The target is a DUF2089 domain-containing protein from a Verrucomicrobiota bacterium.

Target sequence: MSENASRWTDLLGEDELGFVKQFLLVSGSLKDLAGRYGVSYPTVRLRLDRLIQKIEVFERFHDRSETERKLRAFYAEGRLLDDVFKSLMNTARKEHK

Starting binder: SALEEEVAILSPAERRRVLERALRRNRRTFREVMRILRRMRRKAGGQRARELDENTGVVREGFARQQRLIERLLREARAAEAEEAQ

Here is the predicted structure of the unmutated complex.
Amino acid sequence: MSENASRWTDLLGEDELGFVKQFLLVSGSLKDLAGRYGVSYPTVRLRLDRLIQKIEVFERFHDRSETERKLRAFYAEGRLLDDVFKSLMNTARKEHK
Amino acid sequence: SALEEEVAILSPAERRRVLERALRRNRRTFREVMRILRRMRRKAGGQRARELDENTGVVREGFARQQRLIERLLREARAAEAEEAQ
Repeated sequence: MSENASRWTDLLGEDELGFVKQFLLVSGSLKDLAGRYGVSYPTVRLRLDRLIQKIEVFERFHDRSETERKLRAFYAEGRLLDDVFKSLMNTARKEHK
Repeated sequence: SALEEEVAILSPAERRRVLERALRRNRRTFREVMRILRRMRRKAGGQRARELDENTGVVREGFARQQRLIERLLREARAAEAEEAQ
């Protein structure tokens, strides 16, 4: 199997990495982060939660097929509707033990 | 929808730009997902092939629904942007 993504940072785009950097620079203060981005607190919270879910997918399913990990990452990023994701998982589940 | 909520707080011009990117991303995601489904389909026979065809139909319709939503929001953002420019 090809090792296309060996680190969780390999799954992130530049804007996502920039967000992680800003989060660290404010020592995890979502209030301050919202200020830096000029958006509401719930907006920053949503971005953070989606990013955390994307990283958790990588960590939790590291030993799953690349196909399943990719589809789960798409879902965590909000790129798949719920019913589309369910259909894809029904299709993909025959891969492993 | 989450997309509608996300763009509602943006200026019309920013909303348009976000929605244009969302449309391109939706099309790219669709192409990637279809590549995956076609690969699985080539290897499938019998009942699995029928299940894959059914699931592919669900996937196509889901992406079409999302595309229609994005296109509607984009038309609204462009109309609002034109109104502001007056």

All structures and binding effects described here came from computation rather than experiment.

## Round 1

E51D+R65N ranked lower than the starting design, which remained the reference. Both substitutions shortened side chains on the binder's third helix. Neither design could be placed reliably on the target, so no contacts explained the difference.

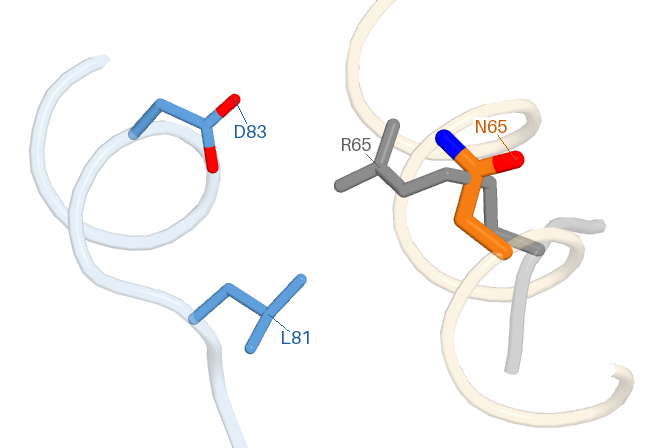
R65N beside target Leu81 and Asp83, with the old side chain gray, the new one orange and target residues blue. Each close-up shows one of several predicted models, with close polar atoms joined by dashes; some don't hold up in repeat predictions, and the text doesn't count them.

## Round 2

M40F+Q66R brought a predicted gain and became the reference. The binder now had a defined pose: Phe40, on its second helix, lay against target Thr91, Ala92 and Glu95, while Arg66, on the third, hydrogen-bonded to the backbone of target Gly78. Either substitution, or both, could have settled it.

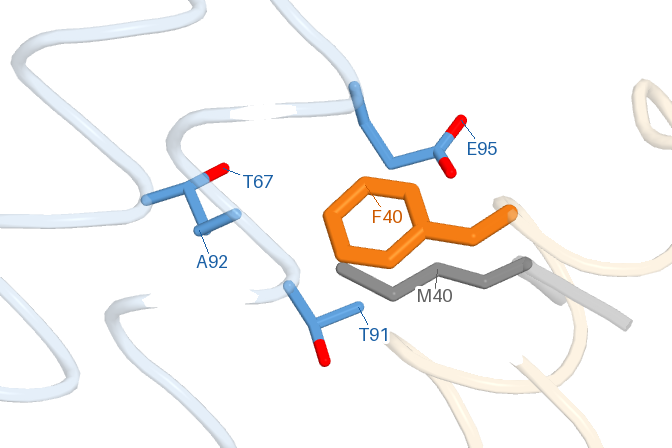
M40F with target Thr67, Thr91, Ala92 and Glu95.

## Round 3

V33A was predicted to be harmful and was dropped. Val33, on the binder's second helix, had rested against target Phe74 and Leu88, and with alanine the pose became uncertain. The valine's two methyl groups probably supplied important hydrophobic packing.

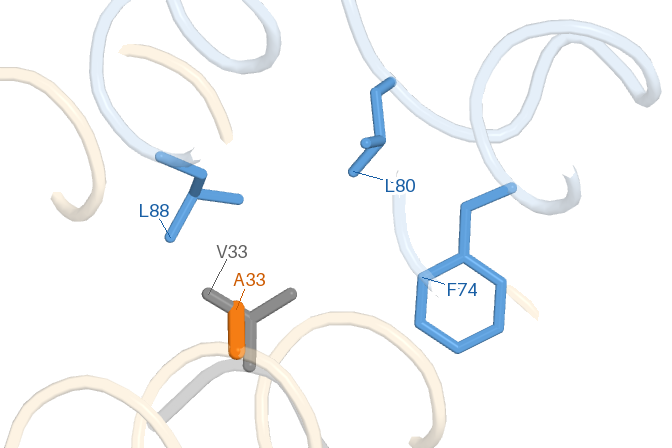
V33A with target Phe74, Leu80 and Leu88.

## Round 4

A2R+R25Q improved predicted binding, and both were kept. On the binder's second helix, Gln25 preserved the packing of Arg25 against target Arg79 without setting two positive charges together. On the first, Arg2 brushed target Tyr75, Ala76 and Gly78, where alanine had made no lasting contact. Relief of repulsion was a plausible cause, though untested alone.

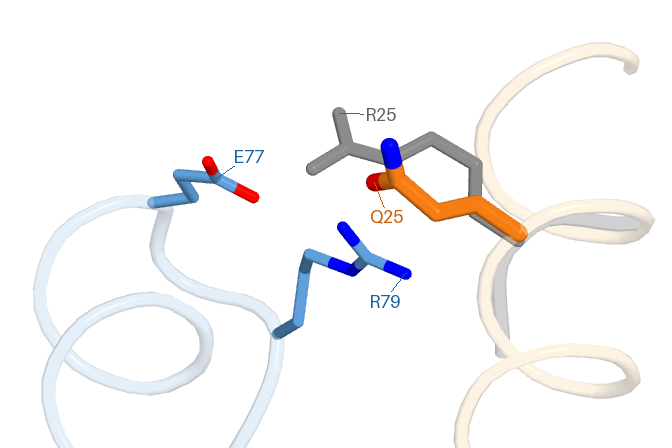
R25Q with target Glu77 and Arg79.

## Round 5

With A22E the binder was more likely to bind, by the model, and this became the reference. Ala22, on the second helix, had no consistent partner, whereas glutamate formed a salt bridge with target Arg50. That pairing apparently outweighed the loss of binder Thr29's hydrogen bond to target Arg79.

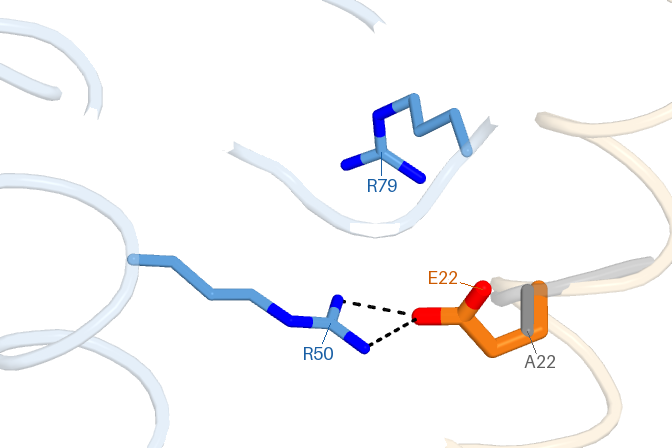
A22E with target Arg50 and Arg79, the old binder laid onto the new pose.

## Round 6

E14D ranked higher and was carried forward. Early in the binder's second helix, Glu14 had hydrogen-bonded to both the backbone and side chain of target Ser40. Aspartate gave up some packing there but kept those bonds and added one to target Thr43, suggesting that the shorter reach suited this polar site.

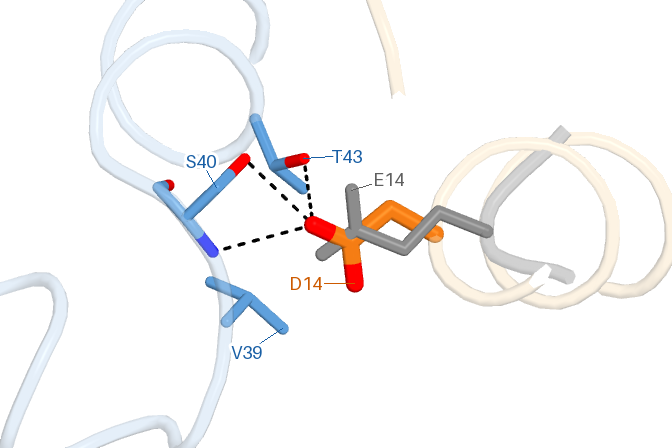
E14D with target Val39, Ser40 and Thr43.

## Round 7

R21Y+F40M+R48Y gave a predicted gain and replaced the reference. Binder Arg21 had paired with target Asp15 but sat near positively charged Arg47, against which Tyr21 now packed. On the binder's third helix, Tyr48 likewise removed a positive charge beside target Lys94, sacrificing a salt bridge to Glu95 but keeping a hydrogen bond to the Thr91 backbone.

The restored binder Met40 still touched target Ala92 and Glu95, so the pose did not require phenylalanine here. Reduced repulsion may have helped, but the three effects were not separated.

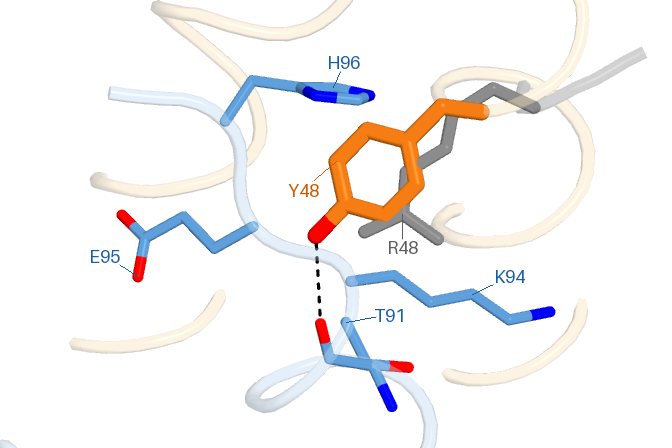
R48Y with target Thr91, Lys94, Glu95 and His96.

## Round 8

G62A reduced predicted binding and was set aside. Gly62, on the binder's third helix, had grazed target Leu81 and Val84. Alanine grazed only Val84, and the neighboring binder residues Val59 and Arg65 lost their packing on Val84 and Leu81, respectively. Even a methyl group seemed to hinder the helix's close approach.

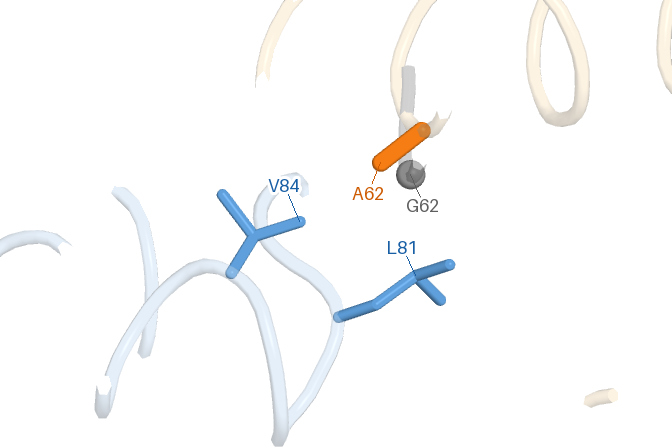
G62A with target Leu81 and Val84.

## Round 9

E6D+N26Y ranked lower, leaving the reference in place. On the binder's first helix, Asp6 retained the glutamate's contacts with target Leu46 and Arg50. On the second, Tyr26 packed against target Arg79, which asparagine had only skimmed. The cost may have lain elsewhere, as binder Arg2 and Asp14 lost hydrogen bonds to the backbone of target Ala76 and Ser40, respectively.

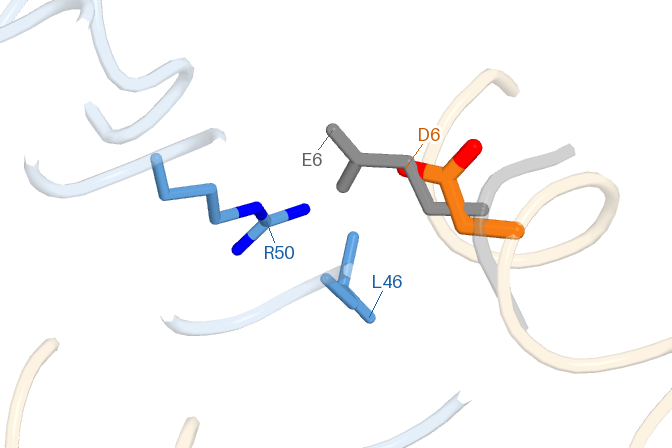
E6D with target Leu46 and Arg50.

## Round 10

E22R+N55I caused a large predicted loss and was rejected. Binder Glu22 had been bridging target Arg50 and Arg79, while Asn55, on the third helix, hydrogen-bonded to target Ser87 and Thr91. Arginine reversed the charge and isoleucine could form no side-chain hydrogen bonds. Either might explain why no reliable pose remained.

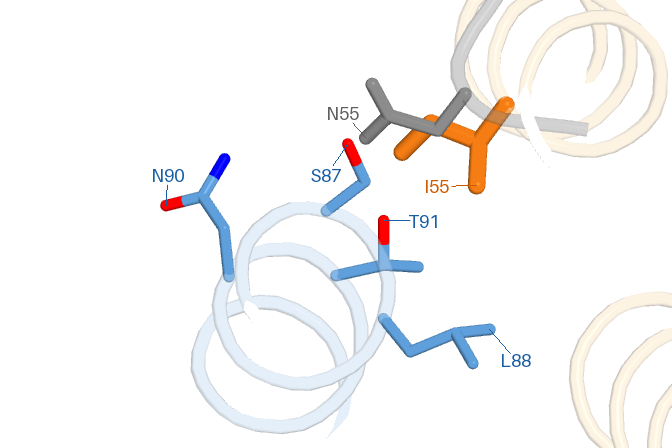
N55I with target Ser87, Leu88, Asn90 and Thr91.

## Round 11

Y21N+M40T+G62Y made the binder much less likely to bind, by the model, and was discarded. Binder Asn21 lost the tyrosine's packing on target Arg47, and Thr40 touched target Glu95 but no longer Ala92. Binder Tyr62 reached target Arg79, Leu80, Leu81 and Val84, yet Val59 and Arg65 again lost their packing. Bulk at position 62 may have displaced its neighbors, although all three substitutions could have contributed.

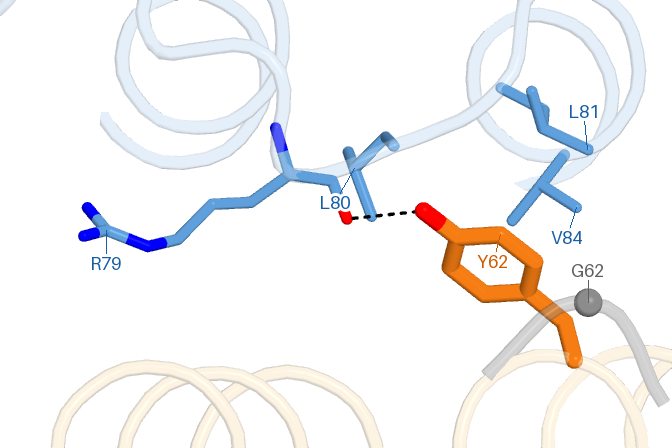
G62Y with target Arg79, Leu80, Leu81 and Val84.

## Round 12

E22Q+E32Q+G62V ranked far lower, and the reference stood. The binder could no longer be positioned with confidence. The glutamines removed the charges behind Glu22's salt bridges to target Arg50 and Arg79 and Glu32's to target Lys70, while valine added bulk at position 62. Their individual costs could not be distinguished.

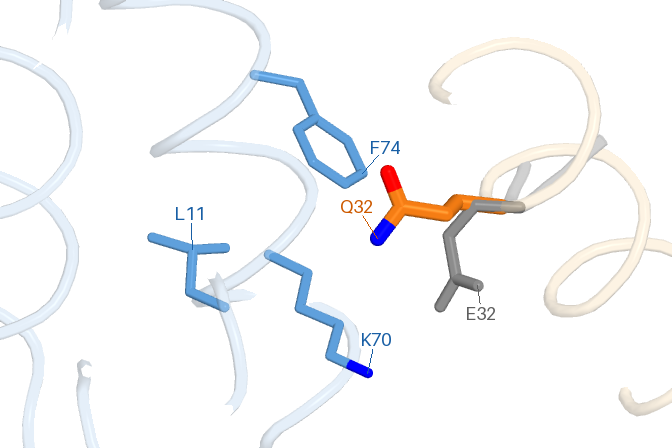
E32Q with target Leu11, Lys70 and Phe74.

## Round 13

R2E+E22R+Y48G was predicted to be very harmful and was not kept. Binder Glu2 lacked the arginine's hydrogen bonds to target Gln53 and the Ala76 backbone. Binder Arg22 faced target Arg50 with a like charge, and Gly48 gave up the tyrosine's hold on target Thr91 and Lys94. With three sites disrupted, no single substitution could take the blame.

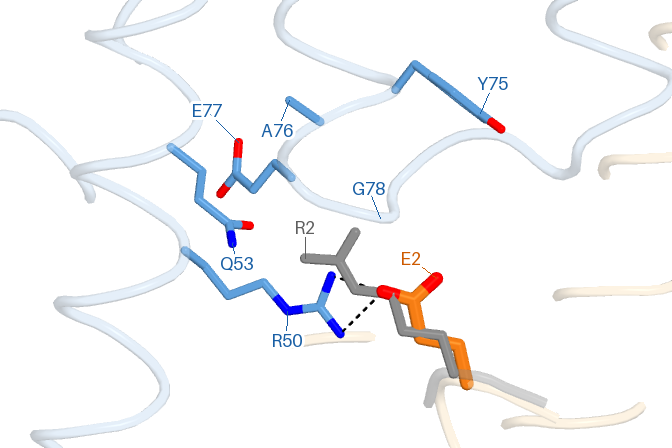
R2E with target Arg50, Gln53, Tyr75, Ala76, Glu77 and Gly78.

## Round 14

R28F improved predicted binding and became the reference. On the binder's second helix, a salt bridge to target Glu16 gave way to packing against target Leu11, Leu12 and Gly13, and binder Gln25 picked up contact with Glu16. Covering this nonpolar patch was probably worth more than the ion pair.

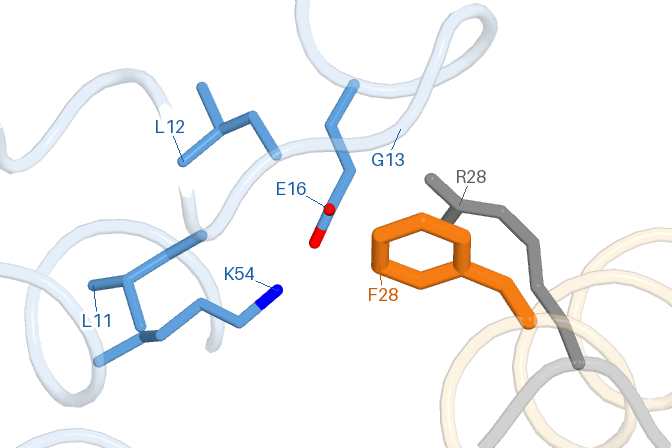
R28F with target Leu11, Leu12, Gly13, Glu16 and Lys54.

## Round 15

G62V alone produced a large predicted loss and was dropped. Valine packed on target Leu81, but far away, binder Arg2 lost its hydrogen bonds to target Gln53 and Ala76, and Glu6 left target Leu46. The branched side chain seemed to shift the whole binder, consistent with little room at this position.

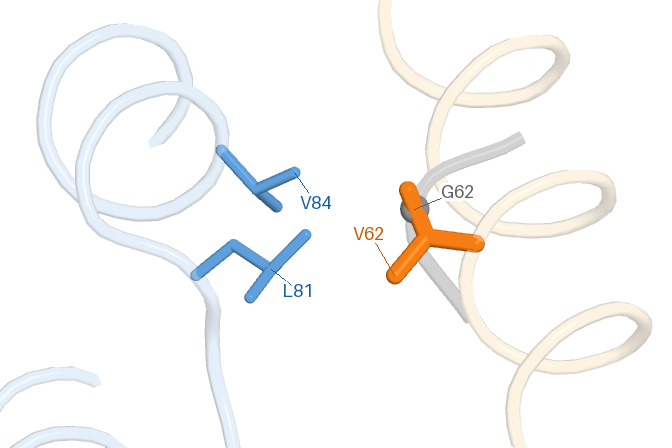
G62V with target Leu81 and Val84.

## Round 16

R17K left predicted binding essentially unchanged, so the reference retained arginine. Both side chains, on the binder's second helix, packed against target Val39. Lysine added a hydrogen bond to the backbone of target Gly38, without evident benefit.

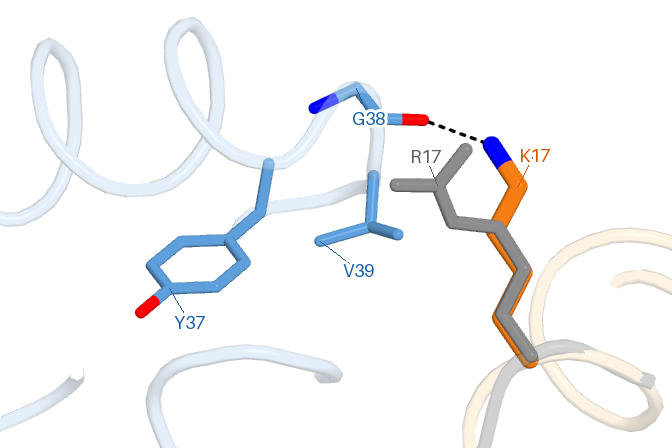
R17K with target Tyr37, Gly38 and Val39.

## What the predictions favored

The best design came from round 14. It ranked far above the start, had a confidently modelled interface, and carried A2R+E14D+R21Y+A22E+R25Q+R28F+R48Y+Q66R.

Final binder: SRLEEEVAILSPADRRRVLEYELRQNRFTFREVMRILRRMRRKAGGQYARELDENTGVVREGFARRQRLIERLLREARAAEAEEAQ

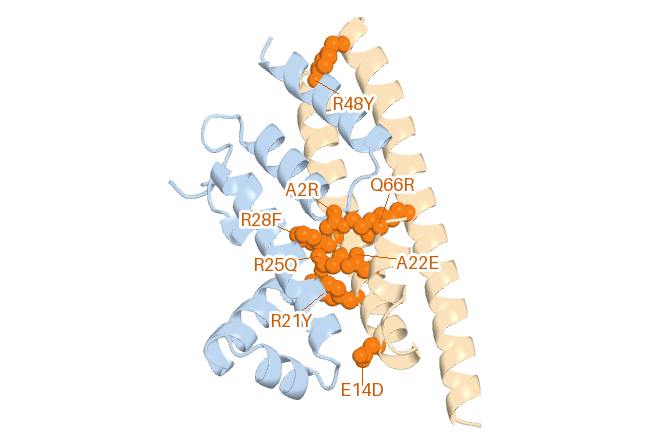
The whole final complex, with the target pale blue, the binder pale orange and side chains that differ from the start as orange spheres.

The predictions favored a binder whose second helix combined hydrophobic packing with well-placed acids. Single substitutions supported Val33 against target Phe74 and Leu88, Phe28 over target Leu11 to Gly13, Glu22 between target Arg50 and Arg79, and the short Asp14 at target Ser40 and Thr43. On the third helix, glycine was preferred at position 62, facing target Leu81 and Val84.

Evidence from combined substitutions was less direct. It favored uncharged binder side chains beside target cations: Tyr21 at Arg47, Gln25 at Arg79 and Tyr48 at Lys94. It also supported keeping hydrogen-bond donors at binder Arg2 and Asn55, an acid at position 32 for target Lys70, and a large nonpolar residue at position 40.

The changes to avoid were enlarging binder Gly62, trimming Val33 and, probably, neutralizing or reversing Glu22. Like charges were not always prohibitive, since binder Arg2 and Arg66 both remained near target Arg50, and new contacts brought no predicted gain when established ones were lost around them.